The target was the snaclec CHH-B subunit beta from Crotalus: DCPSDWSSYEGHCYRVFQQEMTWDDAEKFCTQQHTGGHLVSFRSSEEVDFLVSILKFDLFWMGWRDIWNERRLQWSDGTKVNYKAWSAEPECIVCRATDNQWLSTSCSKTHNVVCKF

The starting antibody Fv, with its heavy and light chains each numbered sequentially, was: VH: QVQLQESGAELVRPGASVKLSCKASGYTFTDYRMNWVKQRPGQGLEWIGNINPYNGNTNYNQKFKDKATLTVDKSSNTAYIQLSSPTSEDSAVYYCTRGSDFLDYWGQGTTLTVSA VL: DIQLTQSPALMSASPGEKVTMTCSASSSLRPVYWYQQKPRSSPKPWIYLSKKLASGVPARFSGSGSGTSYSLTISSMEAEDAATYYCQQRTSDPITFGGGTKLELK

A model of the two together, with the target as the first chain:
Amino acid sequence: DCPSDWSSYEGHCYRVFQQEMTWDDAEKFCTQQHTGGHLVSFRSSEEVDFLVSILKFDLFWMGWRDIWNERRLQWSDGTKVNYKAWSAEPECIVCRATDNQWLSTSCSKTHNVVCKF
Amino acid sequence: QVQLQESGAELVRPGASVKLSCKASGYTFTDYRMNWVKQRPGQGLEWIGNINPYNGNTNYNQKFKDKATLTVDKSSNTAYIQLSSPTSEDSAVYYCTRGSDFLDYWGQGTTLTVSA
Amino acid sequence: DIQLTQSPALMSASPGEKVTMTCSASSSLRPVYWYQQKPRSSPKPWIYLSKKLASGVPARFSGSGSGTSYSLTISSMEAEDAATYYCQQRTSDPITFGGGTKLELK
């Protein structure tokens, strides 16, 4: 059973905030809303469809930070990747609700917040 | 019931700084950005800016950057707009309104008249 | 800044008529929001995410469009629908509004 102002879906509670924050601030904000709270994650397209049904905005942060560290980088000649000189800031993922596309963007930009626990 | 209650009408002389208030109730004040919107008589709507009551961060329309200062008082759930050096062009209705994208609750508006 | 141009600026409709007004953008938008304002009243949230109706909005209203062209439609005009309607974008800062379409009862 979800607290007031939180929506229930398949054993989880969600809350949508028309609040634009950087990714780090948004994640911290969600941890402060409820024990176990985090930026939203998705396990299925049905979960995304549910969330989209209650949104008032198009772009929002997902609970996915620093996607460059999640990828296996390889030189085509097999040289081990142990030196990196990226000029770009860390990248985070936003969801675009109107067409359910996931976009990478700078974690320092601000986007709306959806919290899940 | 979400409610945004704005301060009463103001009549000021040019140059006399003025501060308008917007008291929020019926929701957790720090969970949503608060916007200010200007409407001059017979004219459309102009977005002035918004403030995140959680951390105080502001976004301003560049047009109003040197005119308006947005603040909040978390303890009283109140947002403020201060207008510096008002002129007759600042005479308008000022609305507070909640949201970052869709402005889903609006105050009743505060009429500011700057008389010469 | 994204400029929104609403047309027509002024229109009249008799009860029962279908009404369509448009909001044109200087560059591509995603999405558009609409507000209804009556005299001496604050704007009311009306349509969000281009096509979803805000709470309490009658089903005769609909929103549509994509890219640079969006519209608000009333399937059958009623006296209470006489108002000024504003479109709004948030795709790019700053938030901007269209100039409004004033709809009058004929």

All structures and binding effects described here were computed, and none was measured.

The first variant combined heavy R33→N with light R90→D and came out level in the prediction with the starting design, which remained the reference. Both arginines had engaged target E20, heavy R33 through packing and a hydrogen bond to its backbone, and light R90 through a salt bridge. Those contacts disappeared, but heavy N33 kept the backbone pairing with target Q18. New hydrogen bonds from heavy D31 and N52 to target Q19 and E20 may have offset the losses.

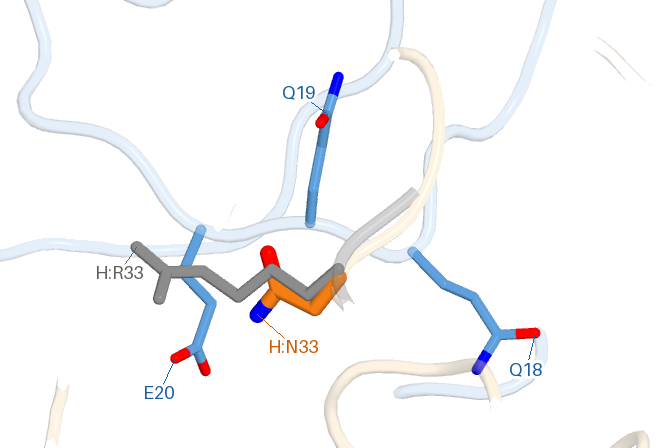
Heavy R33→N, with the old side chain in gray, the new one in orange and target Q18, Q19 and E20 in blue. In every panel, a dashed line is a polar contact in that particular model; the description keeps to bonds found in a majority of the models.

Heavy D101→G with light K52→F was predicted to bind far worse. Heavy D101, in CDR-H3, had hydrogen-bonded to target Q18 and N112 and rested against F57, while light K52 had bonded to the backbone of target V52. The variant could not be placed reliably. Glycine may have loosened the loop, and a phenylalanine side chain cannot donate lysine's hydrogen bond, but the two effects were not separated.

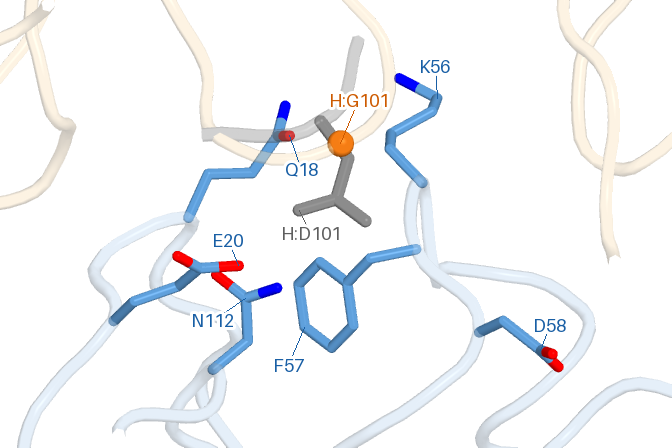
Heavy D101→G near target Q18, E20, F57 and N112.

Pairing heavy D104→S with light R30→M was predicted to destabilize the complex greatly. In the reference, heavy D104 hydrogen-bonded to target Q18, and light R30 formed salt bridges with target D58 and D99. Each edit removed a charge from a polar contact, and with no dependable model of the variant, either could have been responsible.

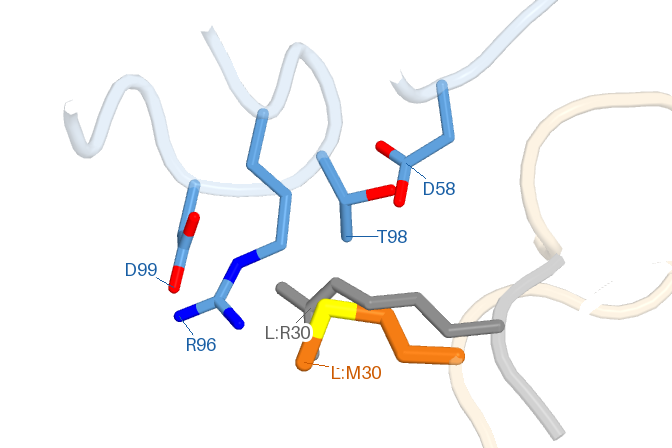
Light R30→M beside target D58, R96, T98 and D99.

The variant carrying heavy S100→R and light Y33→N came out behind in the prediction. Heavy S100 had lain against target E20, bonding to N112 and, through its backbone, to Q18. Light Y33 had bonded to the backbone of target K56. The new arrangement was uncertain, but arginine may have crowded the serine's site, and asparagine may have lacked the tyrosine's reach.

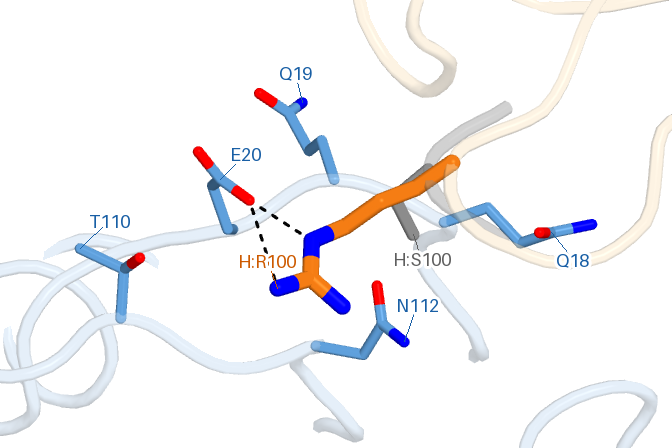
Heavy S100→R among target Q18, Q19, E20 and N112.

Heavy Y54→D together with light Y48→D was predicted to be damaging. Heavy Y54, in CDR-H2, had covered target M21 and F29 and hydrogen-bonded to Q32, while the light framework residue Y48 had leaned on target K56. No reliable structure emerged. A short, charged aspartate was probably a poor substitute for an aromatic ring, particularly beside methionine and phenylalanine.

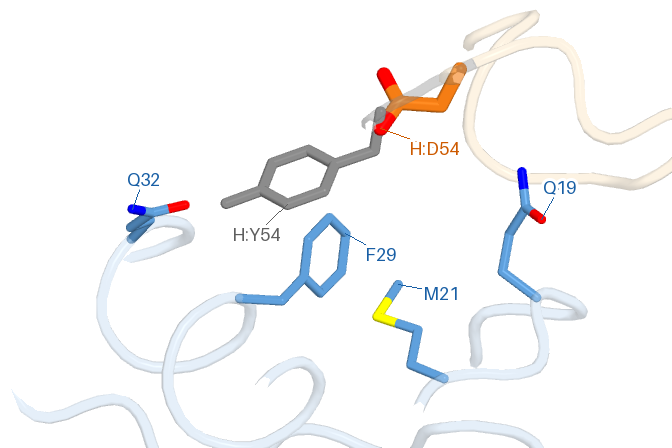
Heavy Y54→D facing target M21, F29 and Q32.

The single edit heavy S100→E fell far behind in the prediction. Its contacts could not be assigned, but glutamate would have brought both extra bulk and a negative charge to a position that adjoined target E20.

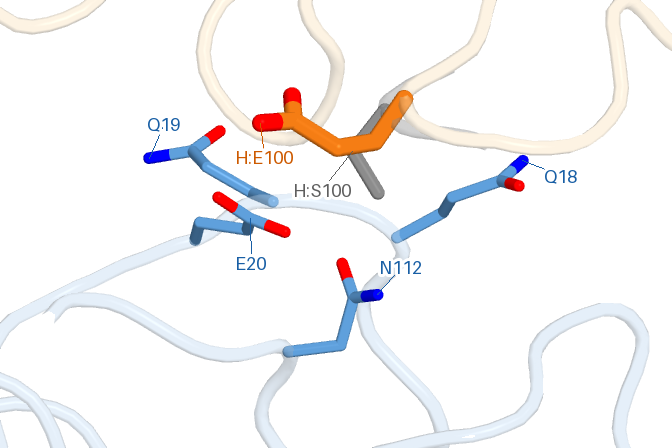
Heavy S100→E with target Q18, Q19, E20 and N112.

Heavy S100→I was predicted to bind worse than the reference. Isoleucine is branched and has no hydroxyl to offer target N112. Although the binding geometry was unresolved, a loss with an uncharged residue suggested that size or hydrogen bonding mattered here.

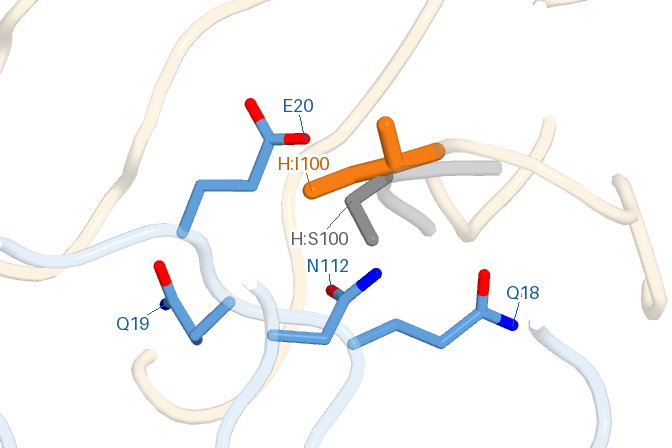
Heavy S100→I near target Q18, Q19, E20 and N112.

Heavy D101→N with light R90→H was predicted to be tolerated, without a gain, and the reference was retained. Heavy N101 preserved the contacts with target Q18, F57 and N112 and replaced a like-charge approach to E20 with a hydrogen bond. Heavy S100 also gained bonds to the target backbone. However, light H90 only grazed target E20, and the hydrogen bonds from heavy D104 and light K52 were lost, so gains and losses may have cancelled.

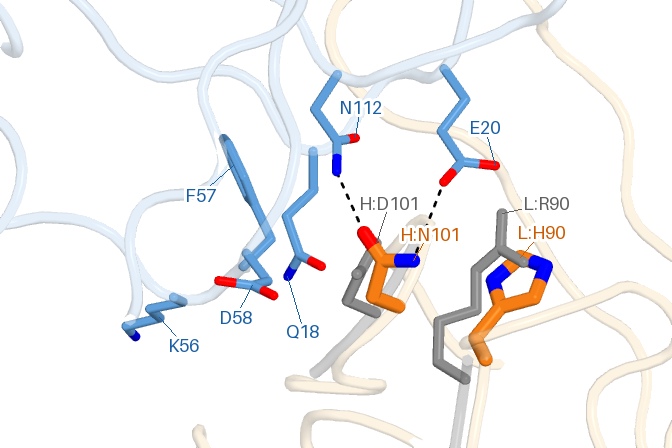
Heavy D101→N and light R90→H around target Q18, E20, F57 and N112.

Combining heavy D104→N and light L49→P was predicted to be severely damaging. Heavy D104 had bonded to target Q18, and light L49, in CDR-L2, had nestled against target K56 and F57. The modelled complex was too uncertain to interpret. Neutralizing the aspartate could have weakened its bond, and proline could have distorted the light-chain loop.

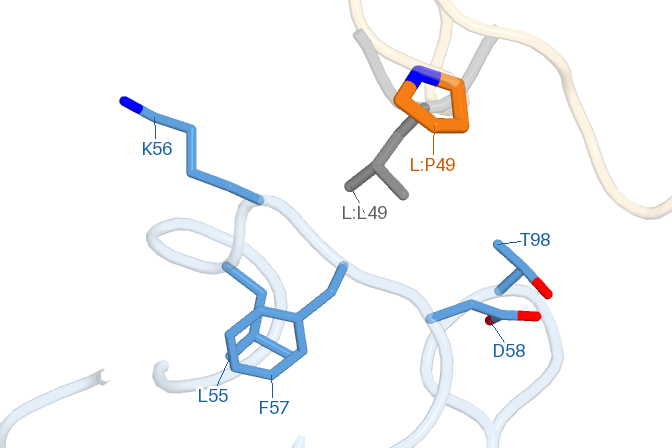
Light L49→P, laid onto the reference pose, near target K56, F57 and D58.

With heavy S100→Q alone, predicted binding was far worse. Glutamine is neutral and can hydrogen-bond, yet it gave no trustworthy placement on the target. Taken with arginine, glutamate and isoleucine, it suggested that the space beside target Q18, E20 and N112 suited only a small residue.

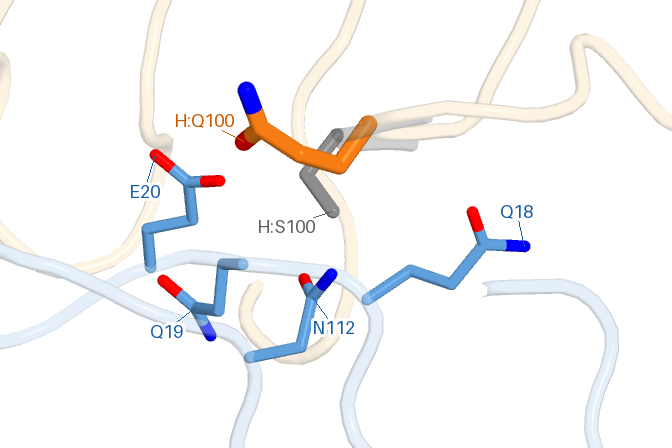
Heavy S100→Q beside target Q18, Q19, E20 and N112.

Heavy F102→G with light L49→F came out far behind in the prediction. Both original side chains had pressed against target K56, and the heavy F102 backbone had bonded to target Q18. The variant's contacts were undetermined. Removing one ring may have left a gap, while adding the other may have caused crowding.

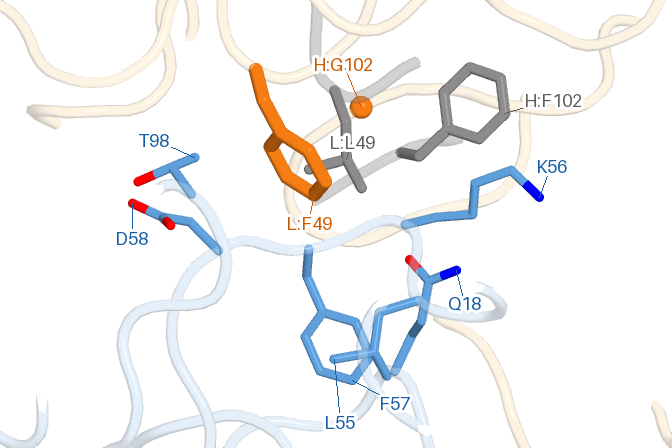
Light L49→F and heavy F102→G with target Q18, K56 and F57.

Light L49→M was predicted to bind better, and this variant became the reference. Methionine touched target K56 and F57, just as leucine had, so the contacts did not explain the gain. Its flexible, unbranched chain may have fitted that surface more closely.

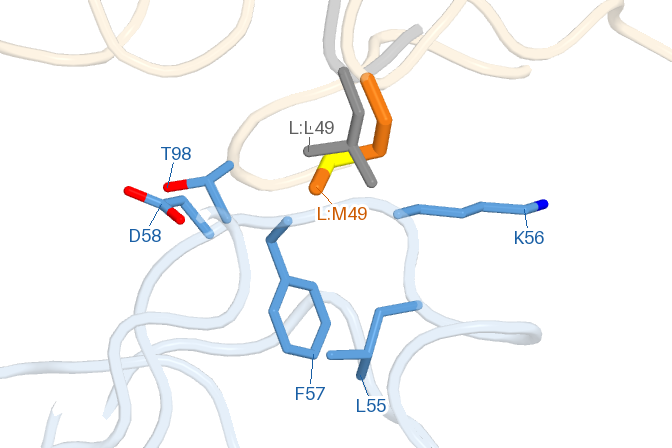
Light L49→M against target K56 and F57.

Added to this reference, heavy T30→V left predicted binding essentially unchanged and was not kept. This CDR-H1 position bonded to target Q19 through its backbone both before and after the edit, which probably made the threonine hydroxyl dispensable.

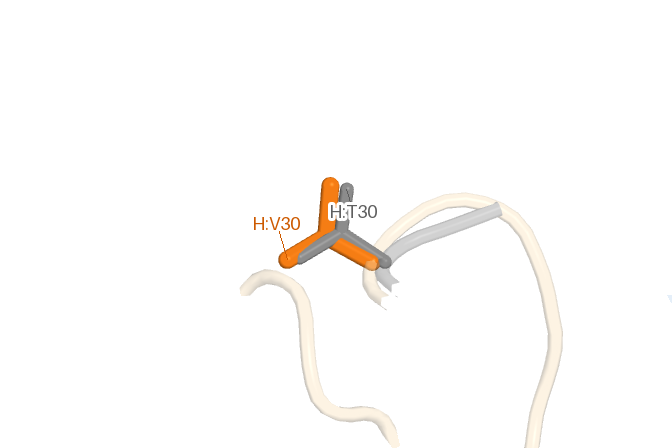
Heavy T30→V, with no target residue close enough to be drawn.

A variant with heavy D101→G and light R30→Y was predicted to destabilize the complex severely. It removed the heavy-chain aspartate beside target F57 and N112 and the light-chain arginine that paired with target D58, and it yielded no credible binding geometry. Heavy D101→G had now appeared in two large losses, which cast suspicion on it without isolating it.

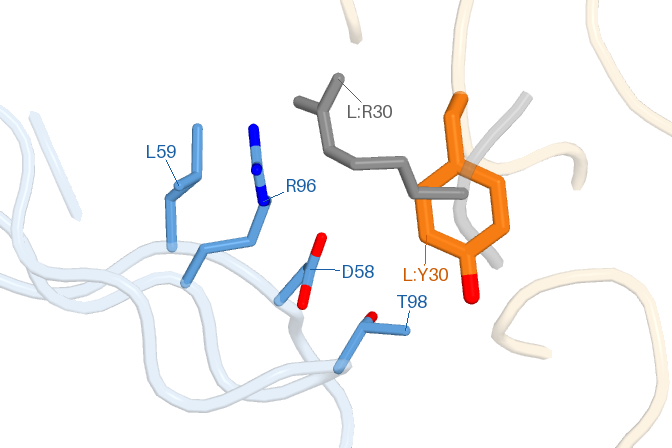
Light R30→Y near target D58, L59, R96 and T98.

Light R30→S on its own was predicted to be tolerated but did not displace the reference. Serine merely brushed target D58 and T98, and heavy F102 lost its packing against target K56. The salt bridge to target D58 was gone, but so was the like-charge approach to R96, which may have compensated. Arginine therefore seemed inessential here.

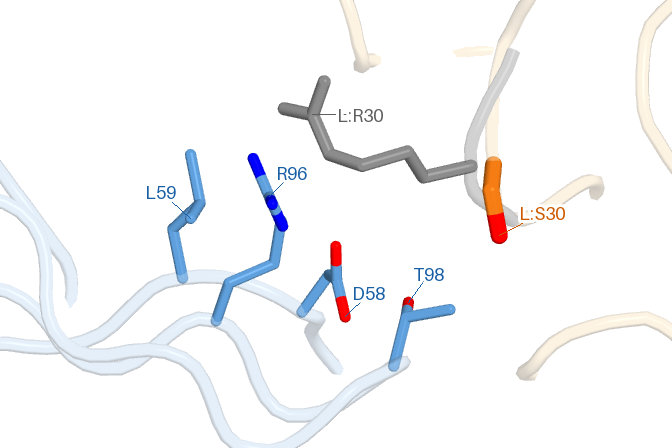
Light R30→S beside target D58, L59, R96 and T98.

Heavy D31→G and R33→T, both in CDR-H1, were together predicted to be advantageous and joined light M49 in a new reference. Heavy G31 gave up a salt bridge with target R15 and packing against F17, but paired its backbone with that of Q18. Heavy T33 lost the arginine's contacts with target E20, kept the backbone pairing with Q18, and added hydrogen bonds to Q18 and Q19. Nearby, heavy T28 took up target R15 and F17, and heavy Y32 bonded to the backbone of target V16. Smaller side chains may have let the loop settle closer, although neither edit could be credited alone.

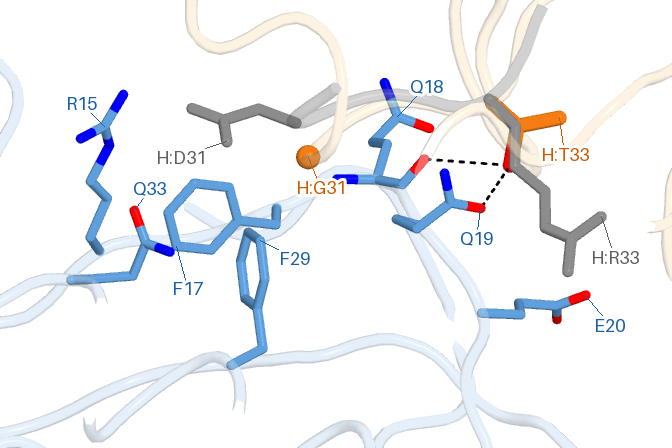
Heavy D31→G and R33→T along target R15, F17, Q18, Q19 and E20.

Heavy N55→R with light R90→Y came out ahead in the prediction, and both edits were carried into the reference. Heavy N55 had made no lasting contact, whereas arginine reached target D25 to form a salt bridge. Light Y90 exchanged a salt bridge with target E20 for a hydrogen bond and packing. The heavy Y54 backbone gained a bond to target Q19, while heavy T33 and N52 lost theirs. Either edit, or both, could have supplied the benefit.

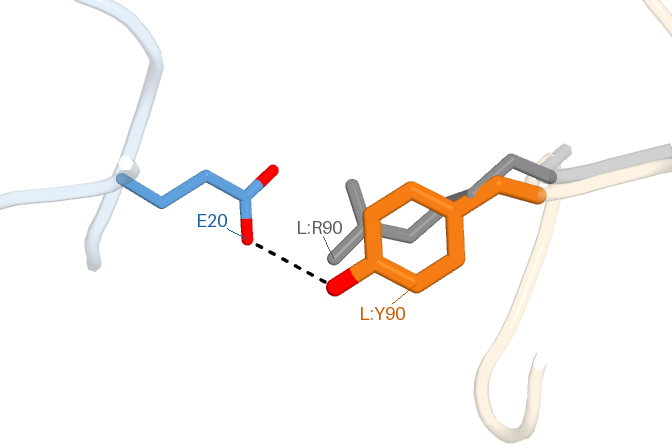
Light R90→Y next to target E20.

Heavy R55→G with light Y48→T was predicted to bind far worse. Glycine abolished the salt bridge with target D25, whereas light T48 still touched target K56. Heavy S100 and D104 also lost contacts with target Q18, although heavy Y54 gained a bond to target Q32. The missing salt bridge was a plausible cause, but the smaller framework residue may also have given CDR-H3 less support.

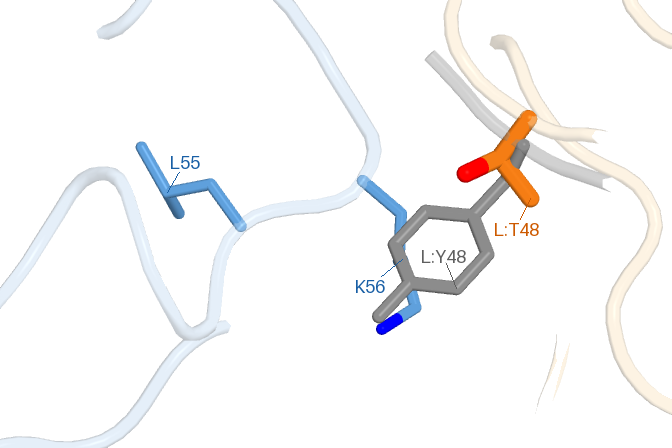
Light Y48→T near target L55 and K56.

The best design overall carried heavy D31→G, R33→T and N55→R with light L49→M and R90→Y. It was predicted to bind far better than the starting design, and its interface was modelled with moderate confidence. Its sequence was: VH: QVQLQESGAELVRPGASVKLSCKASGYTFTGYTMNWVKQRPGQGLEWIGNINPYRGNTNYNQKFKDKATLTVDKSSNTAYIQLSSPTSEDSAVYYCTRGSDFLDYWGQGTTLTVSA VL: DIQLTQSPALMSASPGEKVTMTCSASSSLRPVYWYQQKPRSSPKPWIYMSKKLASGVPARFSGSGSGTSYSLTISSMEAEDAATYYCQQYTSDPITFGGGTKLELK

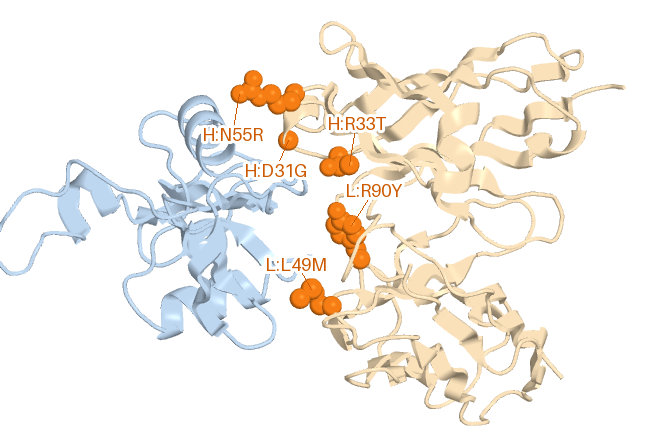
The whole final complex, with the target in pale blue, the binder in pale orange and the side chains that differ from the start as orange spheres.

Overall, the predictions favored a binder that held the target loop around Q18 and Q19 largely through backbone hydrogen bonds from CDR-H1 and CDR-H3. This went with small residues at heavy 31 and 33, serine at heavy 100, and aspartate or asparagine at heavy 101. Target K56 and F57 were best met by methionine at light 49, with light Y48 and heavy F102 and D104 retained around K56. Heavy Y54 covered target M21 and F29, and arginine at heavy 55 and tyrosine at light 90 were favored as a pair, facing target D25 and E20. Heavy 30 accepted valine, and light 30 accepted serine.

The clearest thing to avoid was a larger side chain at heavy 100, whatever its charge. On the weaker evidence of paired edits, the predictions also disfavored glycine at heavy 55, 101 or 102, loss of the charge at heavy 104, proline or phenylalanine at light 49, and short polar replacements for the tyrosines at heavy 54 and light 33 and 48. Several original salt bridges were given up without a net predicted cost, suggesting that close fit mattered more than the number of charge pairs.